Student: A phenylalanine stands out among the aliphatic and charged side chains of this site, on an HhH-GPD domain-containing protein from an Acidobacteriota bacterium.

The target is: MLRLGGILPDQRAERLQEIARRVKGEYGGDLQAALMRWMPEEKQQPGRAVRAAKKILREFPVIGEPSAEKILLFSKLAPVAAVPSAFVEVPTRLWVGKPGKNYAADYRAARDILSAGLAETFEARQRAYLLLKKHGEQTCKRSEPKCEVCPLTGQCAYIQLQAADRHVV

The starting 74-residue minibinder is: MRRYSPEDVRLFAELIRTSDDDDALLIGAIALLAQPAALTRRERREVRRAMRERGRREGSRAYGRALREIFRLV

Computed backbone of the complex, before any changes:
Amino acid sequence: MLRLGGILPDQRAERLQEIARRVKGEYGGDLQAALMRWMPEEKQQPGRAVRAAKKILREFPVIGEPSAEKILLFSKLAPVAAVPSAFVEVPTRLWVGKPGKNYAADYRAARDILSAGLAETFEARQRAYLLLKKHGEQTCKRSEPKCEVCPLTGQCAYIQLQAADRHVV
Amino acid sequence: MRRYSPEDVRLFAELIRTSDDDDALLIGAIALLAQPAALTRRERREVRRAMRERGRREGSRAYGRALREIFRLV
């Protein structure tokens, strides 16, 4: 939820160098081999390859679960239903209605809904990611969603809850 | 081994250029290192350009050196 830069540009540059050193030193310059190690066995043990790849990615500096899933999806390593991390409010409003316990729980709930509702393909899941991001940028904004011009209000849980609250009178 | 389509590459470059994530350059670096063979030489140039443009907007001279180290591994 925080858009504030947490570290100075020089510290981010140092983290890029750390990524390079880690790939060179720990993976022999071949990060792909490490990430793909279990992919041939995915059918036998569904989910193992993705979990192993996410574990590796999350060991890099600043890489949490949303970033790891974005990398898997857009590098075409696994067709996970990544959610735009800056716009978790969009799927949350649409399909849950209100925020849950915390950001991580909201992210996972949105991802699970998308995973169940979208074809397990790179195309479908990359497209959904971009549509949610664009909707959050233009219409369903973080602090003041523009519901009066939103084309999705007929299906939106957030709007239904607000209508119910007004009708308590 | 999967290949990126030209559309996939343009999409990836655009995400690097416009992402609201503080760590967009780190994500781009890891994504490049995750599948270096999936990109043609021309496609690698496009992604590198997006990363350089993003790094210039963030205003650190140290980014040039760091990006060069990443690009040597790709």
């Amino acid at each position: 939820m925080l858009r504030l830069g947490g570290i100075l540009p020089d510290q981010r540059a140092e983290r890029l160098q750390e990524i390079a050193r880690r790939v060179k030193g720990e993976y022999g310059g071949d990060l792909q081999a490490a990430l793909m190690r279990w992919m041939p066995e995915e059918k036998q043990q569904p989910g193992r390859a993705v979990r192993a790849a996410k574990k590796i990615l999350r060991e890099f500096p600043v890489i949490g679960e949303p970033s790891a899933e974005k990398i898997l999806l857009f590098s075409k390593l696994a067709p996970v239903a990544a959610v735009p991390s800056a716009f978790v409010e969009v799927p949350t409003r649409l399909w849950v209605g209100k925020p849950g316990k915390n950001y991580a729980a909201d992210y996972r709930a949105a991802r699970d809904i998308l995973s169940a509702g979208l074809a397990e393909t790179f195309e479908a899941r990359q497209r959904a990611y971009l549509l949610l991001k664009k909707h959050g940028e233009q219409t369903c904004k973080r602090s003041e969603p523009k519901c009066e011009v939103c084309p999705l209000t007929g299906q939106c849980a957030y709007i239904q809850l607000q209508a119910a609250d007004r009708h308590v009178v | 081994m999967r290949r990126y389509s030209p559309e996939d590459v343009r999409l990836f470059a655009e995400l690097i250029r416009t992402s609201d994530d503080d760590d967009a350059l780190l994500i781009g670096a890891i994504a490049l290192l995750a599948q270096p063979a999936a990109l043609t030489r021309r496609e690698r140039r496009e992604v590198r350009r997006a990363m350089r443009e993003r790094g210039r907007r963030e205003g650190s001279r140290a980014y040039g050196r760091a990006l060069r180290e990443i690009f040597r591994l790709v």

What kind of evidence do we have?

Tutor: The structures and binding changes are all computed predictions, not experimental observations.

Student: We begin with Asp22Ile + Tyr63Glu. The binder's loop residue Asp22 grazes target Arg12, while Tyr63, in helix 4, lies against Arg12, Ala13 and Leu16. How does the variant stack up against the start?

Tutor: Far ahead in predicted binding, so it becomes the parent sequence. Ile22 meets target Ile7 and Arg12, while Glu63 touches Pro9 and Ala13 and forms a salt bridge with Arg12. Nonpolar contact and charge pairing may both help, but their shares can't be separated.

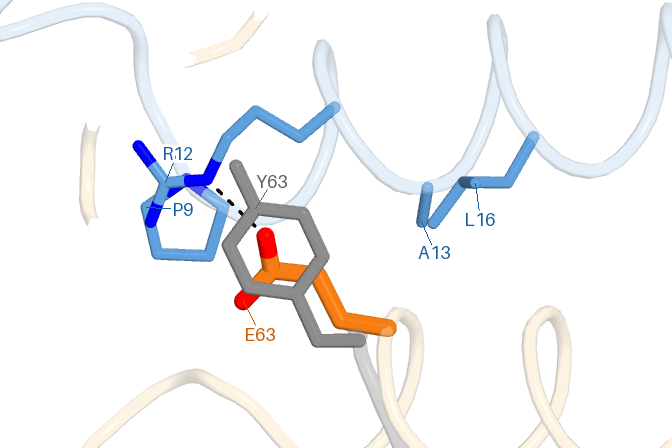
Tyr63Glu is shown with the old side chain gray, the new one orange, and target Pro9, Arg12, Ala13 and Leu16 blue. Throughout, dashed lines are the polar contacts of just the one model drawn; a bond that most other predictions lack is treated as absent in the text.

Student: In that parent sequence, helix 1's Asp8 has no lasting target contact. How does Asp8Glu alter the interaction?

Tutor: The modelled interaction is greatly enhanced, and this becomes the parent sequence. Glu8 pairs with target Lys76 and touches Gln126 and Glu123. Its extra methylene probably supplies the reach, outweighing the like charge of Glu123. Binder Tyr4 also gains hydrogen bonds to the target backbone.

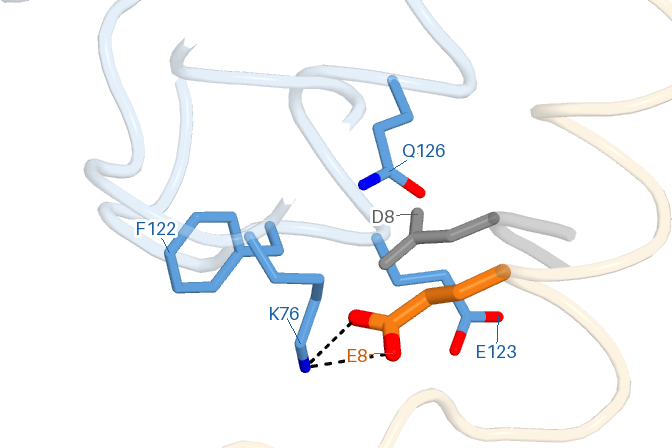
Asp8Glu is shown near target Lys76, Phe122, Glu123 and Gln126, with the old binder laid onto the new pose.

Student: The binder's Met1 makes no steady contact. What does Met1Val do to affinity?

Tutor: It leaves predicted affinity about unchanged, and the parent sequence stays. Val1 only brushes target Gln32, so this terminus seems to contribute little.

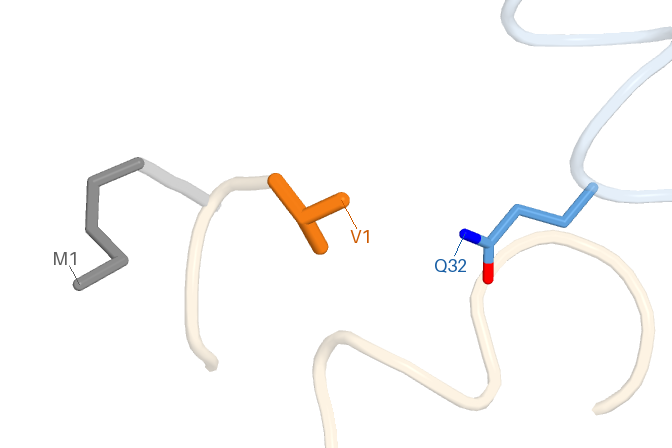
Met1Val is shown near target Gln32, with the old binder laid onto the new pose.

Student: Ile30, in binder helix 2, nestles among target Ile19, Phe60, Ile63 and Ile71. Leu73, in helix 4, rests on Ala20, Val23 and Lys24. Is Ile30Leu + Leu73Val stronger or weaker?

Tutor: Weaker, by prediction, so it is dropped. Leu30 keeps the same partners, while Val73 touches target Lys24 and Gly29 but leaves Ala20 and Val23. Valine may be too short, though this round isolates neither change.

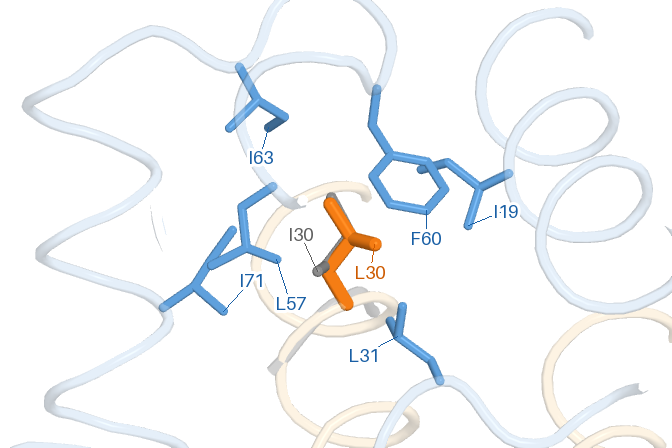
Ile30Leu is shown among target Ile19, Leu31, Leu57, Phe60, Ile63 and Ile71.

Student: The binder's loop residue Tyr4 lies along target Phe74, Ser75 and Lys76, hydrogen bonding to the backbone there. Ala62, in helix 4, grazes Ala13. Where does Tyr4Asn + Ala62Phe stand?

Tutor: Far behind the parent sequence in computed binding. Asn4 holds no steady contact, and Phe62 merely skims target Asp10 and Ala13. Losing the tyrosine's ring and reach is a plausible cause, although the bulkier Phe62 could contribute.

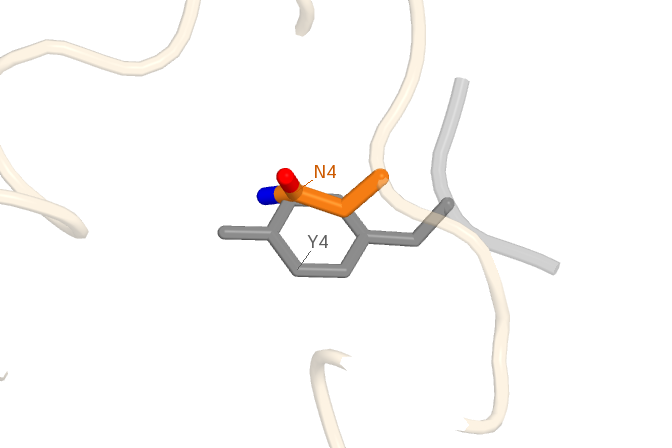
Tyr4Asn is shown with the old binder laid onto the new pose and no target residue close enough to draw.

Student: Binder Ile22 now sits against target Gly5, Gly6 and Ile7, and Ile30 is in its hydrophobic pocket. How does Ile22Pro + Ile30Leu affect the interaction?

Tutor: The predicted interaction is essentially unaltered, and neither change is kept. Pro22 still touches Ile7, and Leu30 fills the same pocket. Leucine therefore seems tolerated, which points toward Leu73Val in the earlier loss, unless proline is compensating here.

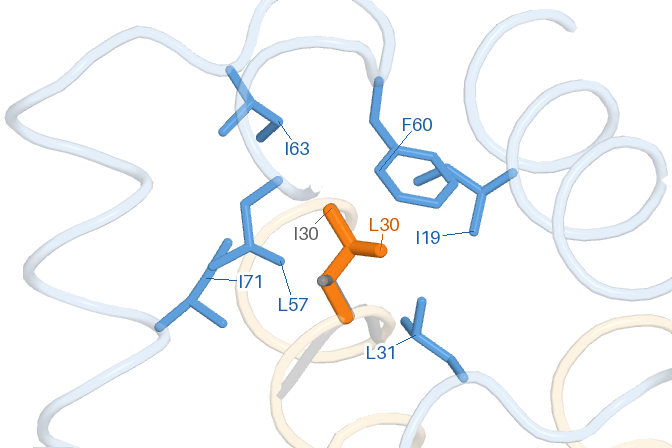
This round's Ile30Leu is shown with target Ile19, Leu31, Leu57, Phe60, Ile63 and Ile71.

Student: Gln35, in a binder loop, touches target Gln32 and hydrogen bonds to the backbone of Ser75 and Lys76. What does Gln35Ala do to affinity?

Tutor: It lowers the expected affinity. Ala35 touches Ser75, but a methyl group cannot replace the amide's hydrogen bonds, which likely explains the loss. The backbone bond from binder Ala37 to target Gln32 also goes.

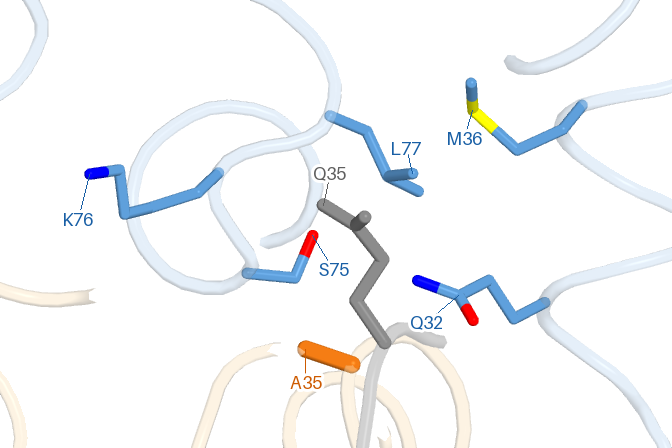
Gln35Ala is shown beside target Gln32, Met36, Ser75, Lys76 and Leu77.

Student: Leu26, in binder helix 2, contacts target Arg15, Leu16 and Ile19. Is Leu26Glu a stronger or weaker binder?

Tutor: Neither: it is predicted to be about on par, so the parent sequence stands. Glu26 touches target Arg12 and Ile19 and forms a salt bridge with Arg15. At this edge of the hydrophobic patch, charge pairing may offset the lost nonpolar contact.

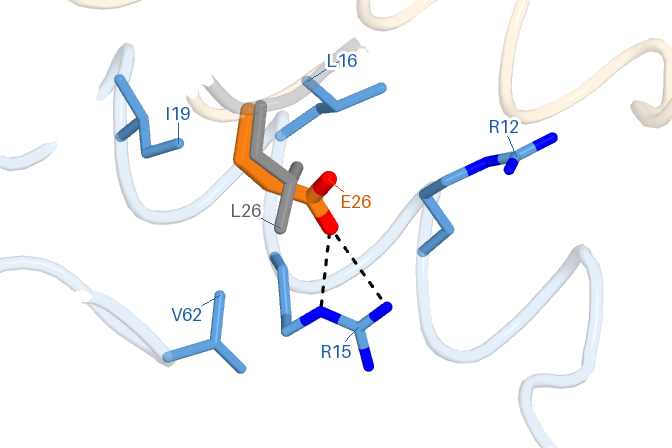
Leu26Glu is shown with target Arg12, Arg15, Leu16, Ile19 and Val62.

Student: Glu14, in binder helix 1, leans on target Leu130. How does Glu14Tyr compare with the parent sequence?

Tutor: It falls far behind in modelled binding. Tyr14 finds no lasting partner, and binder Tyr4 no longer rests on target Phe74. The ring may fit poorly here, but the contacts don't explain so large a drop.

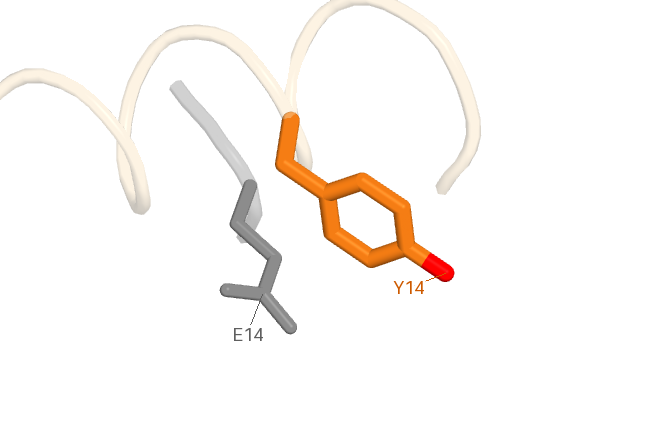
Glu14Tyr is shown with the old binder laid onto the new pose and no target residue within drawing range.

Student: The binder's loop residue Ala37 bonds through its backbone to target Gln32, and Glu63 pairs with Arg12. How does Ala37Val + Glu63Arg alter the interaction?

Tutor: The computed interaction is greatly diminished. Val37 hardly reaches Gln32. Arg63 gains a salt bridge with target Asp10 but puts positive charge beside Arg12. Repulsion and the lost hydrogen bond could both be responsible.

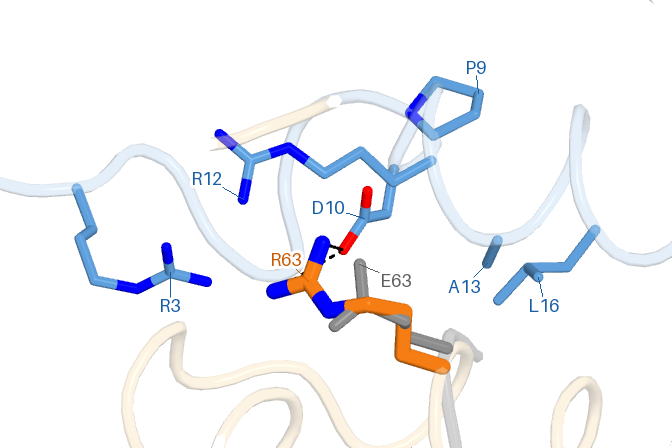
Glu63Arg is shown near target Arg3, Pro9, Asp10, Arg12, Ala13 and Leu16.

Student: Binder Ile30 occupies the pocket by target Phe60, while Ile70, in helix 4, touches Ile19 and Ala20. What does Ile30Glu + Ile70Leu do to affinity?

Tutor: It sharply lowers predicted affinity. No reliable bound arrangement emerges, so the new contacts are unknown. Burying a carboxylate among nonpolar residues is costly and is the likelier cause, though Ile70Leu isn't tested alone.

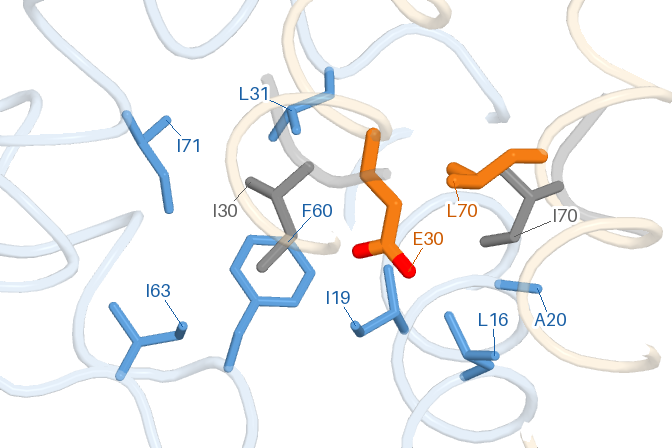
Ile30Glu + Ile70Leu is laid onto the earlier design's pose, near target Leu16, Ile19, Ala20, Phe60, Ile63 and Ile71.

Student: Phe12, in binder helix 1, only brushes target Phe74. Does Phe12Leu bind more strongly or more weakly?

Tutor: Much more weakly, according to the prediction. Leu12 also just brushes Phe74, but the binder shifts, and its Glu8 loses target Gln126. The ring may support the binder's own shape, since its direct contact explains little.

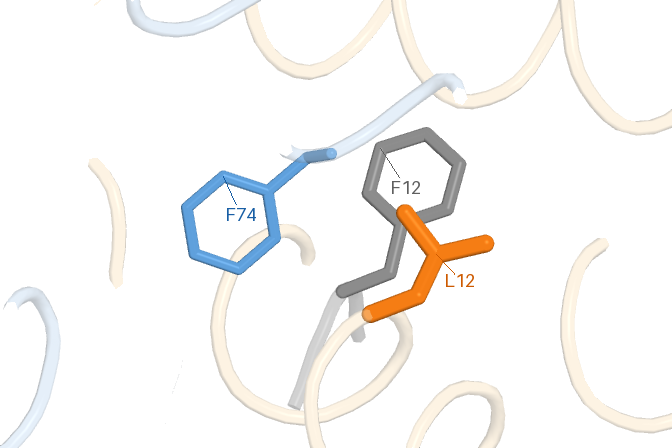
Phe12Leu is shown beside target Phe74.

Student: Ala31, in binder helix 2, lightly touches target Ile71 and Ser75. How does Ala31Ile stack up?

Tutor: Behind the parent sequence in predicted binding. Ile31 presses against Ile71, Phe74 and Ser75, but binder Tyr4 loses its packing with Phe74 and its bond to Ser75. The added bulk seems to displace more useful contacts.

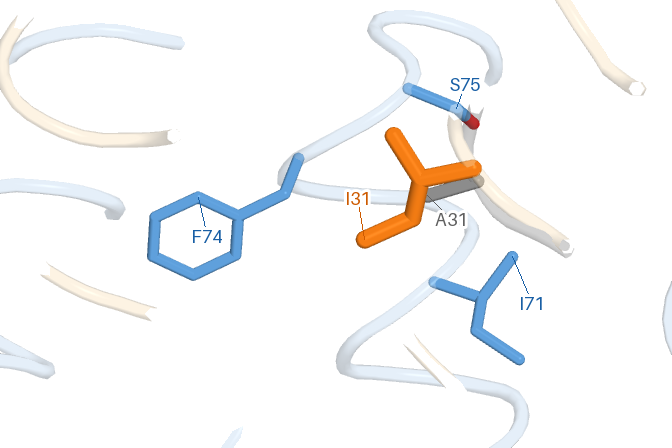
Ala31Ile is shown with target Ile71, Phe74 and Ser75.

Student: Binder Ile22 lies along target Gly5 to Ile7, and Gln35 bonds to the backbone of Ser75 and Lys76. What happens to the interaction with Ile22Asp + Gln35Ala?

Tutor: It is predicted to be greatly diminished. Asp22 touches Gly6 and Ile7 and bonds to Gly6's backbone, while Ala35 again lacks the amide's bonds. The loss exceeds that of Gln35Ala alone, suggesting that aspartate suits this nonpolar loop less well than isoleucine or proline.

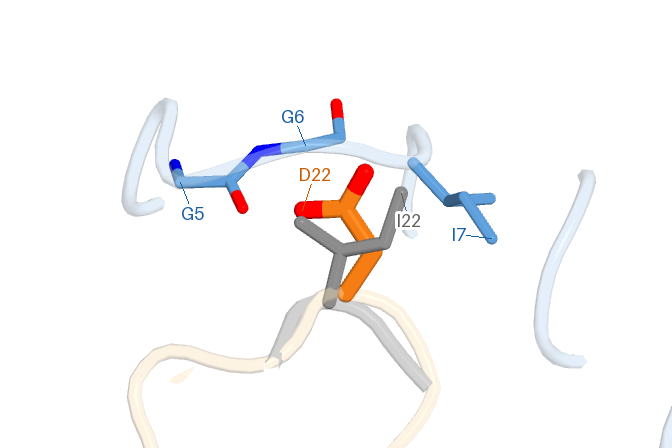
Ile22Asp is shown against target Gly5, Gly6 and Ile7.

Student: The binder's loop residue Arg3 bonds through its backbone to target Lys76, and Ala29, in helix 2, grazes Leu16. What does Arg3Lys + Ala29Leu do to affinity?

Tutor: It lowers computed affinity steeply. Lys3 touches Lys76 and bonds to target Gln32, while Leu29 has no steady partner. The binder shifts, and its Tyr4 loses hold of Phe74. Either change might cause that movement.

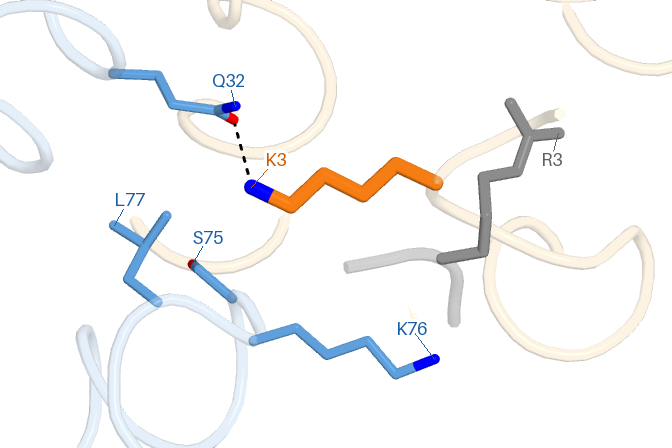
Arg3Lys is shown near target Gln32, Ser75, Lys76 and Leu77.

Student: Which design comes out best overall?

Tutor: The one carrying Asp8Glu + Asp22Ile + Tyr63Glu. It is predicted to bind far better than the start, with a confidently modelled interface.

Its sequence is: MRRYSPEEVRLFAELIRTSDDIDALLIGAIALLAQPAALTRRERREVRRAMRERGRREGSRAEGRALREIFRLV

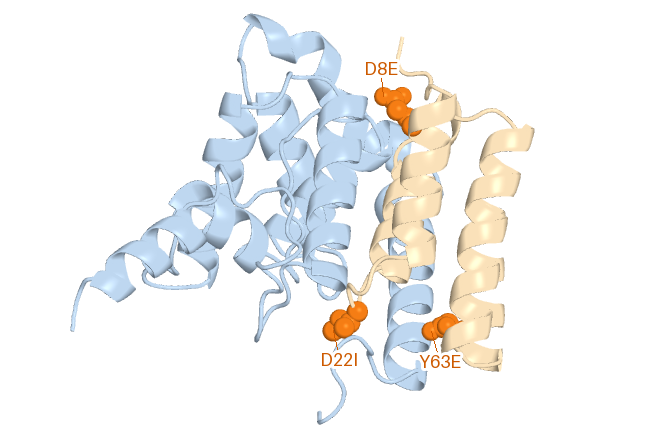
The final complex is shown with the target pale blue, the binder pale orange, and side chains that differ from the start as orange spheres.

Student: So what does this target want from a binder?

Tutor: The predictions favor a nonpolar centre, with isoleucine or perhaps leucine at binder position 30 among target Ile19, Phe60, Ile63 and Ile71. Binder Ile27, Ile70 and Leu73 extend that surface, and a nonpolar residue at 22 meets target Ile7.

Around it, they favor glutamates at binder positions 8 and 63, facing target Lys76 and Arg12, and binder Tyr4 and Gln35 bonding to the target backbone from Phe74 to Lys76. Binder Phe12 and Glu14 are worth keeping despite their modest contacts, whereas position 1 accepts valine and 26 accepts glutamate.

They argue against extra bulk at 31 and shortening Gln35. With less certainty, because the changes come in pairs, they also disfavor charge at 30, aspartate at 22, arginine at 63, and smaller side chains at 4 and 73.